# Modelled sequence changes in a nanobody against the HNH endonuclease of Aeromonas

The target is an HNH endonuclease from Aeromonas, a member of a family of DNA-cutting enzymes; the chain modelled here may be only one domain of it. The binder is a nanobody of 124 residues. Both chains are numbered sequentially from their first residue, so the binder's numbers do not follow an antibody scheme.

Target sequence: MGKIAKQRHQAAVRQSFHCFYCGLPMWEASPAALMHQYRLTPAEARMLQCTGEHLQPRSNGGSNQPANIVAACRHCNDTRHKTPKVLSPEQYQKKVRARVGKV

Starting binder sequence: QVQLQESGGGLVQTGGSLRLSCKASGRTSGIKEVAWSRQAPGKQREFVASIIIAFDYTYYSGSVKGRFTVSRDNAKETVYLQMNDLKPEDSAVYYCAAARKMEPRGSLDNVDYWGRGTQVTVSS

Predicted complex (target, then binder):
Amino acid sequence: MGKIAKQRHQAAVRQSFHCFYCGLPMWEASPAALMHQYRLTPAEARMLQCTGEHLQPRSNGGSNQPANIVAACRHCNDTRHKTPKVLSPEQYQKKVRARVGKV
Amino acid sequence: QVQLQESGGGLVQTGGSLRLSCKASGRTSGIKEVAWSRQAPGKQREFVASIIIAFDYTYYSGSVKGRFTVSRDNAKETVYLQMNDLKPEDSAVYYCAAARKMEPRGSLDNVDYWGRGTQVTVSS
């Protein structure tokens, strides 16, 4: 098991297994419990898979703090990386939460 | 601290269409899901449709699937319910509902905010 997977798990625990960006629940090992609880399709559940995200890369002056990893769902992780102008995790969180707060 | 205002109800003939709007105002940050419910006289309130705001994932009761569509306009802070092929059984007061937690689909158990409702009447 790699260091990133352990750091991702620790971040997910700190976040009570809710996505850093959208705040929806996530799964790591199996989607079965989440699918049952929320009546999700397999496709929907796949998008709630827990992934790891660096808050700030060391190459951009990032801190040496051990908690530079947050847990984010597959959907938010994939969406943040789609555009040519990739937003920072903090900028993207603000954008997603503004969207979530706009009904 | 969140207000939901429905509009777009009215009288329509069987087979007709209506679009309901639910405009949200106040402290809407953190809303995860918006749902539509309805209540006919003498009946329990029932789930109609919902949308998970972050992903625009929608869910429909069996009675409306294929005829109703939920959508939203983020810029206007509005969720819509497009109702096509309306039937007399669809006559009810329609309520918008919002929750700060994701709910099991088809559930209204953890709704945090309710709108005042808009009447839909479908004539024969």

The site on the target combines an apolar patch with charged surroundings. Leu24, Pro25, Tyr38, Leu40, Met47 and Leu48 supply most of the greasy surface. Glu44 adds a negative charge, while Arg39, Arg99 and Lys102 add positive ones, and Val100 lies beside Arg99 near the end of the chain.

In the starting model, the binder's Phe55, in CDR2, sits against the target's Cys22, Leu24, Leu48, Cys73 and His75. Its Met102 and Arg105, in CDR3, cover the neighboring surface around Tyr38, and CDR1 and the framework reach the target's Gly23, Leu24 and basic C-terminal stretch.

Structures and outcomes alike are computed: a structure prediction model scores each interface, and nothing here is measured. Each variant is compared with the reference, the best design up to that point.

## 1. Tryptophan in place of Asp56

Asp56 lies in CDR2 of the binder. It makes no steady contact in the reference, although the target's Arg99 is in the vicinity. The mutation exchanges a small acid for a large aromatic residue.

One would expect this variant, compared with the reference, to bind the target more weakly, so the reference stays. The model does not settle on a trustworthy placement, and no new contact can be read from it. A likely reason is the loss of a negative charge near a basic part of the target.

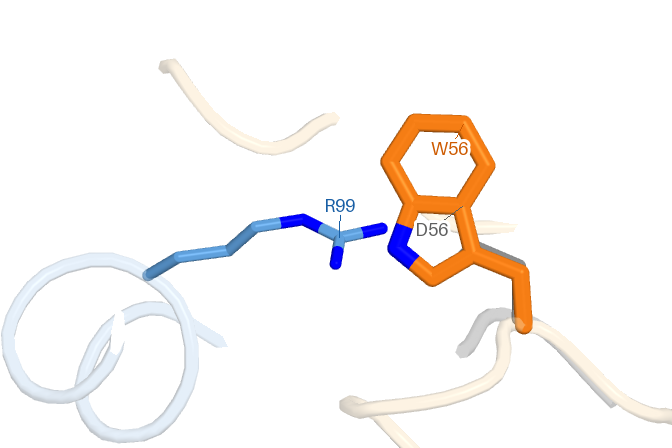
Tryptophan (orange) in place of the binder's Asp56 (gray), laid onto the reference's pose, with the target's Arg99 in blue. In every panel, a dashed line is a polar contact in that particular model; the discussion ignores those that don't recur across predictions.

## 2. Leucine in place of Asp56

The same CDR2 position now receives leucine, which is apolar and closer to aspartate in size. The acid it replaces still has no steady partner on the target.

With leucine installed, the binder is predicted to prove far inferior, and the reference is kept. Again the predicted placement is too uncertain to interpret. Since leucine is much smaller than tryptophan, bulk alone is a poor explanation; the missing negative charge fits both variants.

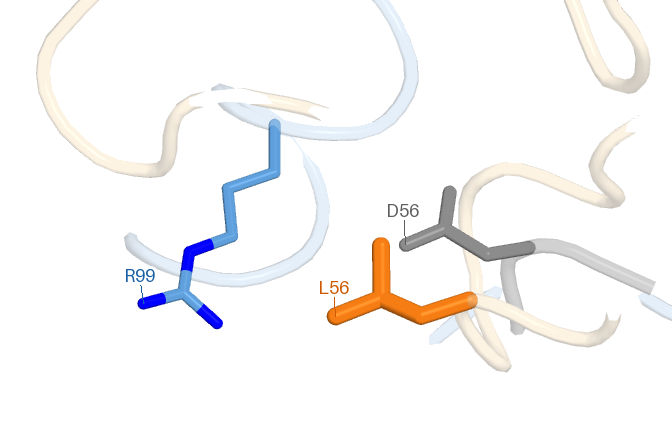
Leucine in place of the binder's Asp56, with the target's Arg99.

## 3. Proline in place of Arg105

Arg105, in CDR3, is a busy residue. It pairs backbone to backbone with the target's Tyr38, makes a further backbone hydrogen bond to Arg39, lies against Arg39, and forms a salt bridge with Glu44. Proline has neither a charge nor a long side chain.

It seems from the modelling that proline, when placed in the reference, is strongly unfavorable to binding; the reference remains. No reliable pose emerges. The probable cause is that proline cannot replace arginine's positive charge opposite Glu44.

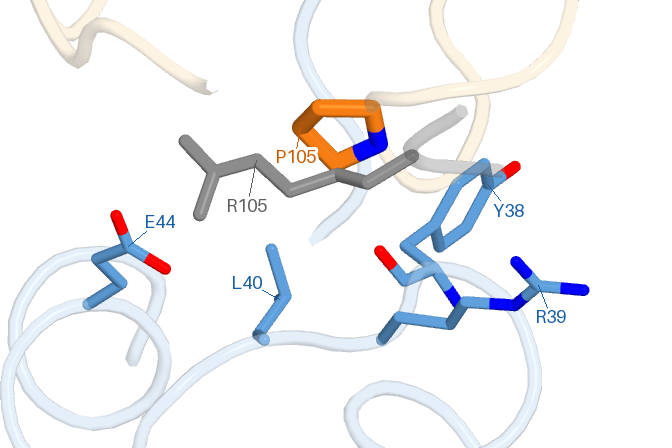
Proline in place of the binder's Arg105, laid onto the reference's pose, with the target's Tyr38, Arg39, Leu40 and Glu44.

## 4. Arginine in place of Met102

Met102 is the CDR3 residue that covers the target's Leu24, Pro25, Tyr38 and Leu40. The mutation keeps a long side chain but gives it a positive charge.

Next to the reference, the arginine variant is predicted to bind the target much worse, and it is set aside. The model offers no dependable placement for the new residue. Presumably a charged group is poorly suited to a surface made largely of apolar side chains.

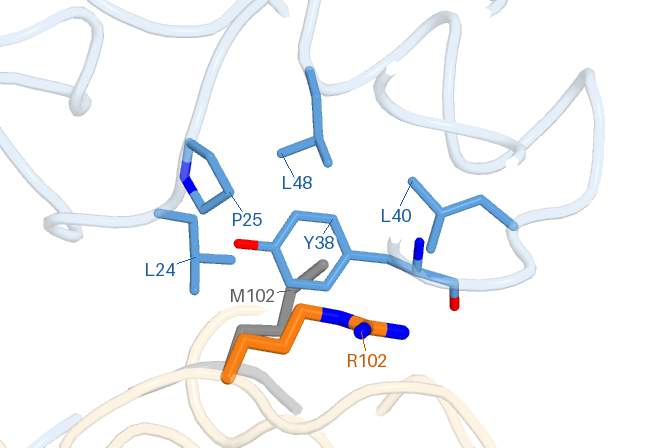
Arginine in place of the binder's Met102, laid onto the reference's pose, with the target's Leu24, Pro25, Tyr38, Leu40 and Leu48.

## 5. Leucine in place of Ile31

Ile31 belongs to CDR1 and only grazes the target's Val100. Leucine has the same size and the same apolar character, with a different branching.

Leucine in place of Ile31 / the target: little or no effect, by prediction. The reference is retained. Leu31 rests more fully against Val100, and the binder's Arg105 also gains contact with Leu40. The likeness of the two side chains probably explains why so little changes.

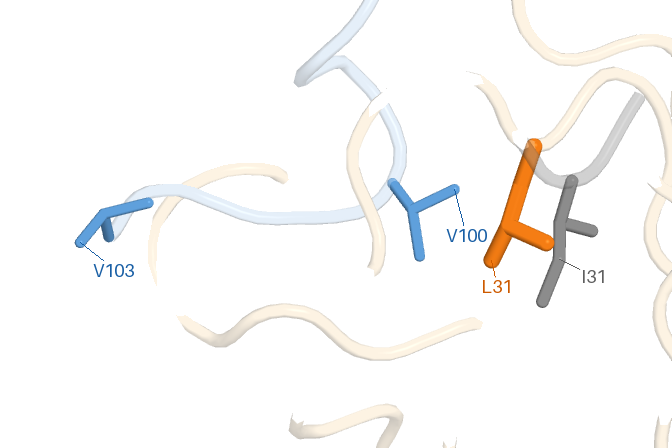
Leucine in place of the binder's Ile31, with the target's Val100 and Val103.

## 6. Threonine in place of Gly30

Gly30, also in CDR1, has no steady contact with the target. Threonine adds a small, branched, polar side chain where there was none.

One would expect the threonine variant to bind the target more weakly than the reference, which therefore stands. Thr30 itself finds no steady partner. Elsewhere, the binder's Pro104 comes to rest on Tyr38 and Arg39, and Arg105 on Leu40. These are gains, so the contacts do not explain the predicted loss.

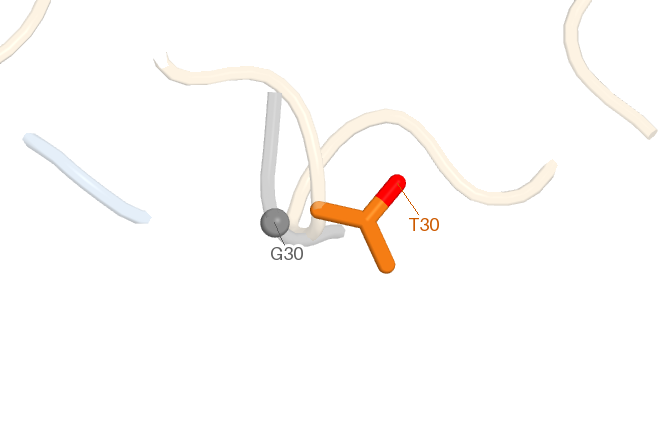
Threonine in place of the binder's Gly30, with the old binder laid onto the new pose.

## 7. Phenylalanine in place of Ile52

Ile52, in CDR2, sits against the target's Leu24. Phenylalanine keeps the apolar character but is larger and aromatic.

With phenylalanine installed, the binder is expected to prove inferior, and the reference is unchanged. The computed placement is not firm enough to show where the new ring goes. As both residues are apolar, the extra size is the likelier problem.

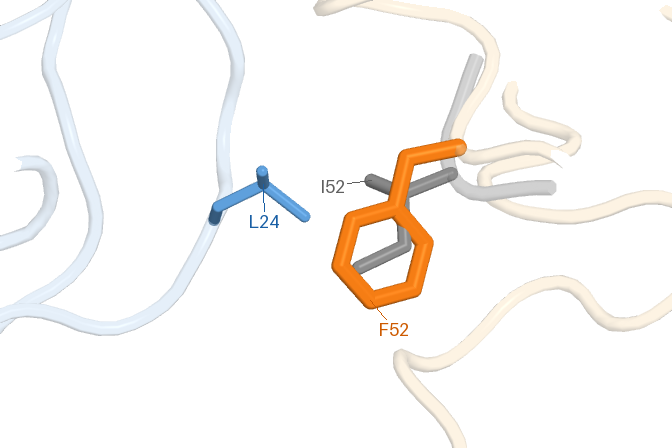
Phenylalanine in place of the binder's Ile52, with the target's Leu24.

## 8. Lysine in place of Tyr57

Tyr57, in CDR2, lies against the target's Glu44 and Met47. Lysine could in principle suit the acid, but it gives up the aromatic ring.

It seems that lysine, when placed in the reference, is unfavorable to predicted binding, and the reference holds. Lys57 makes no steady contact, the whole pose shifts, and the binder's Arg105 no longer lies against Arg39. A plausible reading is that lysine's charge does not make up for the lost apolar surface beside Met47.

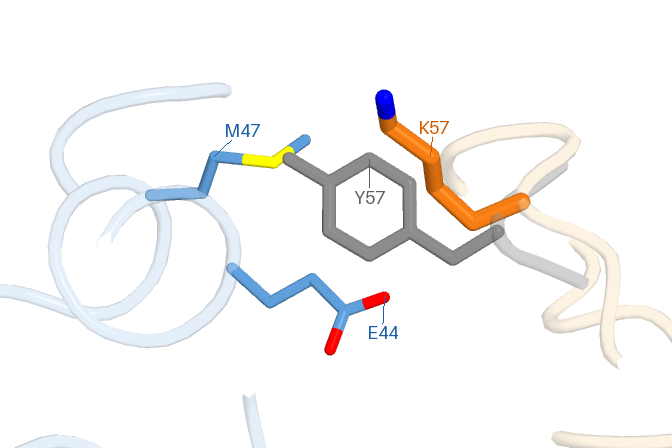
Lysine in place of the binder's Tyr57, with the target's Glu44 and Met47.

## 9. Serine in place of Asp56

This variant returns to Asp56, the CDR2 acid near the target's Arg99 that has no steady contact. Serine is small and polar like aspartate, but uncharged.

Next to the reference, the serine variant is predicted to bind the target far worse, and it is not adopted. No confident arrangement results. Serine preserves polarity without charge, so the inference drawn from tryptophan and leucine still fits: the negative charge itself seems to matter.

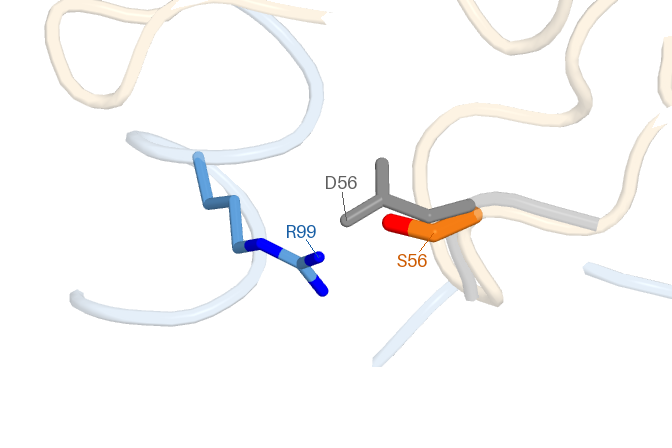
Serine in place of the binder's Asp56, laid onto the reference's pose, with the target's Arg99.

## 10. Arginine in place of Pro104

Pro104, in CDR3, just brushes the target's Gln37 and Tyr38. Arginine is longer, flexible and positively charged.

Arginine in place of Pro104 / the target: no clear effect, by prediction. The reference stays in place. The Arg104 side chain forms hydrogen bonds to the backbone of His36 and Gln37 and lies against Arg39, whose charge is the same as its own. The new hydrogen bonds may be offset by that repulsion.

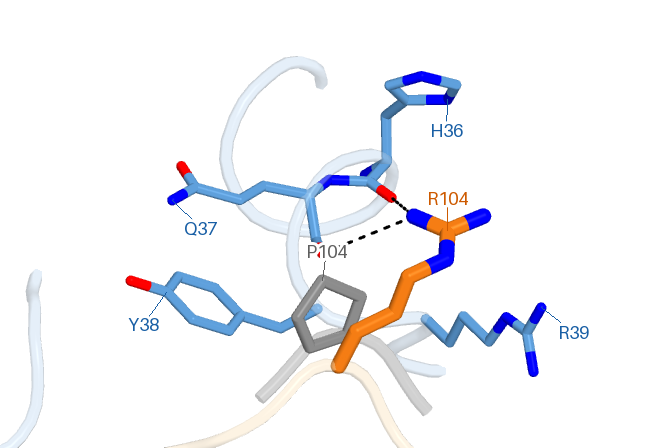
Arginine in place of the binder's Pro104, with the target's His36, Gln37, Tyr38 and Arg39.

## 11. Tyrosine in place of Thr58

Thr58, near the end of CDR2, makes only slight contact with the target's Glu44. Tyrosine keeps a hydroxyl group but adds a large aromatic ring.

One would expect the tyrosine variant, compared with the reference, to bind the target much more weakly; the reference is kept. The model gives no trustworthy position for the ring. The likely difficulty is size, since threonine is far smaller.

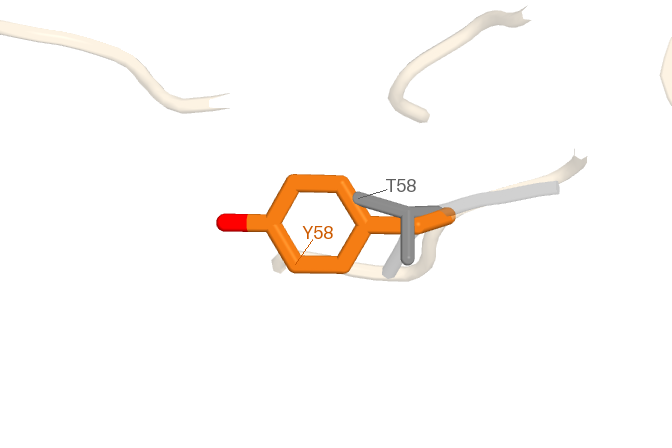
Tyrosine in place of the binder's Thr58, laid onto the reference's pose.

## 12. Glycine in place of Pro104

Pro104, which lightly touches Gln37 and Tyr38, is now exchanged for glycine, the residue with no side chain and the most flexible backbone.

With glycine installed, the binder is predicted to prove far inferior, and the reference remains. The pose cannot be trusted in detail. Arginine at this position is predicted to be tolerated, so proline is not strictly required; glycine's lack of any side chain is the more probable fault.

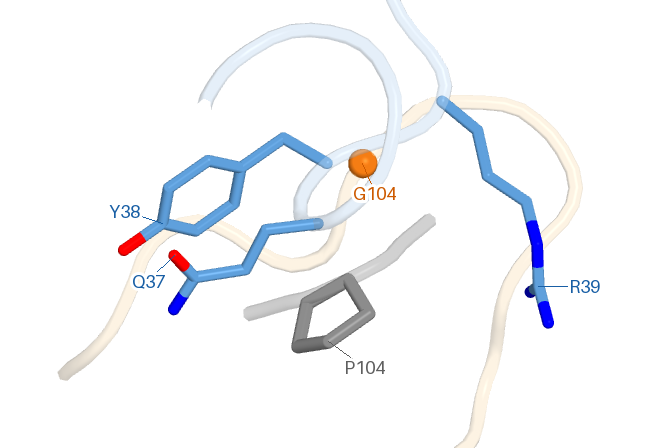
Glycine in place of the binder's Pro104, with the target's Gln37, Tyr38 and Arg39.

## 13. Leucine in place of Glu103

Glu103, in CDR3, skims the target's Tyr38. Leucine is of similar length but apolar and uncharged.

It seems that leucine, when placed in the reference, is favorable to predicted binding, and this variant becomes the new reference. Leu103 touches Tyr38 as lightly as the acid did. Around it, the binder's Met102 gains Leu48, Pro104 gains Tyr38 and Arg105 gains Leu40, while Tyr57 loses Met47. An apolar residue may simply suit this greasy neighborhood better than an acid, though its own contacts do not prove it.

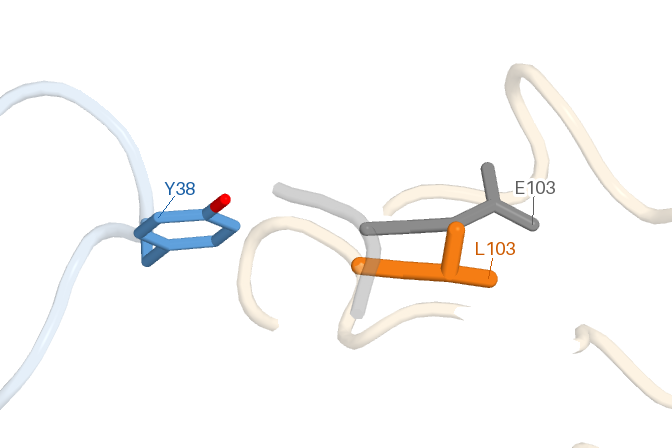
Leucine in place of the binder's Glu103, with the target's Tyr38.

## 14. Leucine in place of Tyr57

In the updated reference, Tyr57 lies against Glu44 alone. Leucine is smaller and apolar, without the ring or the hydroxyl group.

Next to the reference, the leucine variant is predicted to bind the target better, so it is carried forward as the reference, with Leu103 retained. Leu57 still rests on Glu44, and the binder's Phe55 now reaches Met47. Leucine's apolar character probably suits the surface near Met47, where lysine's charge did not.

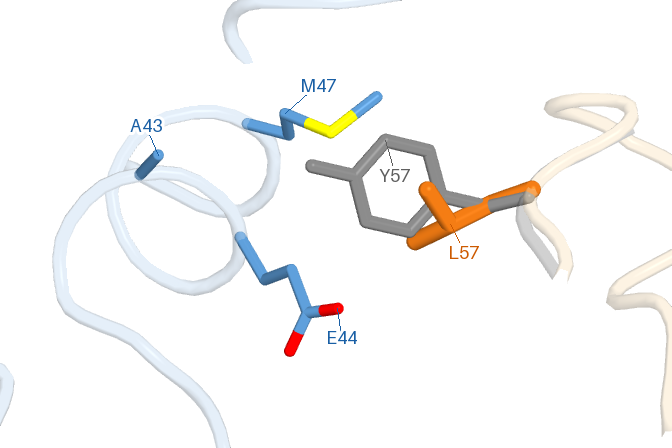
Leucine in place of the binder's Tyr57, with the target's Ala43, Glu44 and Met47.

## 15. Serine in place of Pro104

Pro104 now lies against both Tyr38 and Arg39 of the target. Serine is smaller and polar.

Serine in place of Pro104 / the target: no appreciable effect, by prediction. The reference is not replaced. The Ser104 side chain makes a hydrogen bond to the backbone of Gln37 and keeps the contact with Tyr38, but not the one with Arg39. The polar gain and the lost contact may roughly cancel.

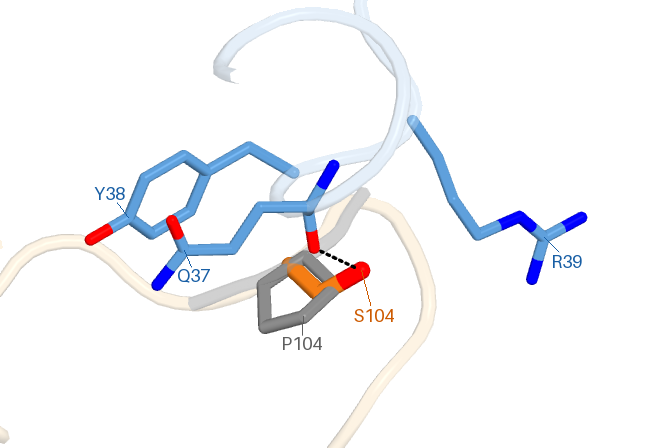
Serine in place of the binder's Pro104, with the target's Gln37, Tyr38 and Arg39.

## 16. Leucine in place of Ser29

Ser29, in CDR1, has no steady contact with the target. Leucine offers a larger, apolar side chain.

One would expect the leucine variant to bind the target about as tightly as the reference, which is retained. Leu29 lies against the target's Arg97, and the binder's Arg72 settles against Arg99. An apolar side chain beside a charged one probably gains little.

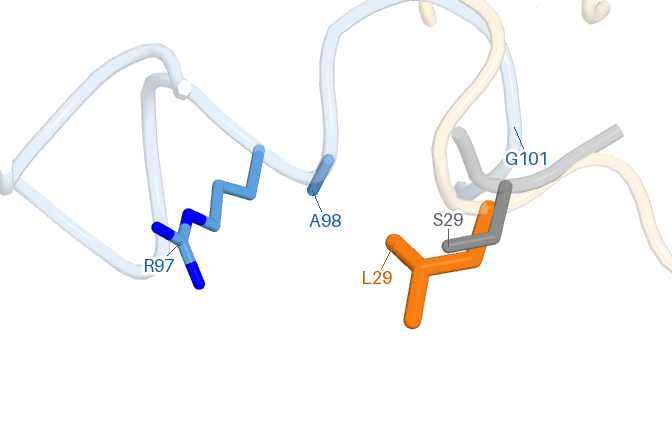
Leucine in place of the binder's Ser29, with the target's Arg97, Ala98 and Gly101.

## 17. Threonine in place of Ser29

The same unengaged CDR1 serine is exchanged for threonine, which keeps the hydroxyl group and adds one methyl group.

With threonine installed, the binder is predicted to prove roughly equivalent, and the reference stands. Thr29 makes only a glancing contact with Gly101. So small a change in size and polarity would be expected to matter little here.

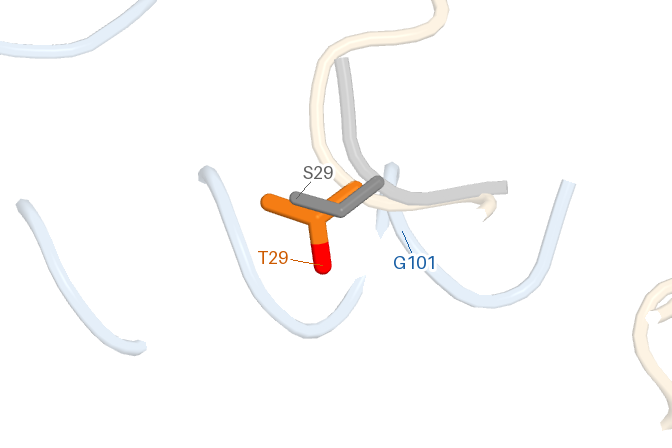
Threonine in place of the binder's Ser29, with the target's Gly101.

## 18. Histidine in place of Gly30

Gly30 of CDR1 still has no steady contact with the target. Histidine brings a polar aromatic ring.

It seems that histidine, when placed in the reference, is largely inconsequential for predicted binding, so the reference is unchanged. His30 finds no steady partner either, which agrees with the small effect. Why threonine fares worse here, in the earlier reference, is not evident from the contacts.

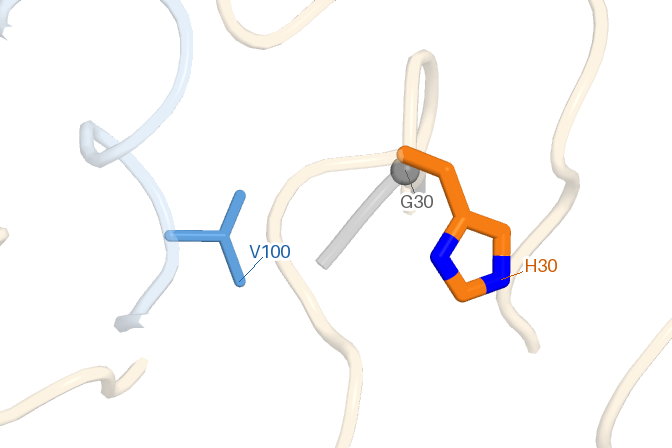
Histidine in place of the binder's Gly30, with the target's Val100.

## The final design

The best design carries two mutations, leucine in place of Glu103 and leucine in place of Tyr57. It is predicted to bind far better than the starting binder, and its modelled interface is confident. Asp56 now forms a salt bridge with the target's Arg99.

Final binder sequence: QVQLQESGGGLVQTGGSLRLSCKASGRTSGIKEVAWSRQAPGKQREFVASIIIAFDLTYYSGSVKGRFTVSRDNAKETVYLQMNDLKPEDSAVYYCAAARKMLPRGSLDNVDYWGRGTQVTVSS

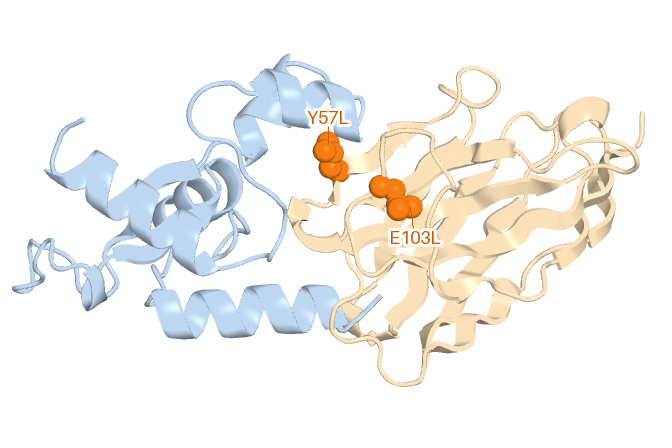
The whole final complex, with the target in pale blue, the binder in pale orange, and the side chains that differ from the start as orange spheres.

## What this target wants from a binder

The predictions favor an apolar center with well-placed charges around it. In the final model, Phe55 and Met102 cover the greasy patch formed by Leu24, Leu40, Met47, Leu48 and their neighbors. Phe55 is never varied, so its importance is inferred from contacts alone. At position 102, a long apolar side chain is favored and arginine is strongly disfavored.

Charge matters at the edges. Position 56 favors aspartate: tryptophan, leucine and serine all lose ground, consistent with a need for negative charge near Arg99. Position 105 favors arginine, which meets Glu44 and also pairs through its backbone with Tyr38; proline is the only alternative tried.

Leucine is favored over glutamate at position 103, and over tyrosine at position 57, where lysine is disfavored. Position 104 accepts proline, serine or arginine about equally, but not glycine. Bulk looks risky in CDR2, judging from phenylalanine at position 52 and tyrosine at position 58, each a single test.

CDR1 offers less leverage. Position 31 accepts isoleucine or leucine, and position 29 accepts serine, threonine or leucine. Position 30 tolerates histidine but not threonine, in different references and for no clear reason. The predictions therefore favor protecting the apolar center and its charged partners before adjusting this loop.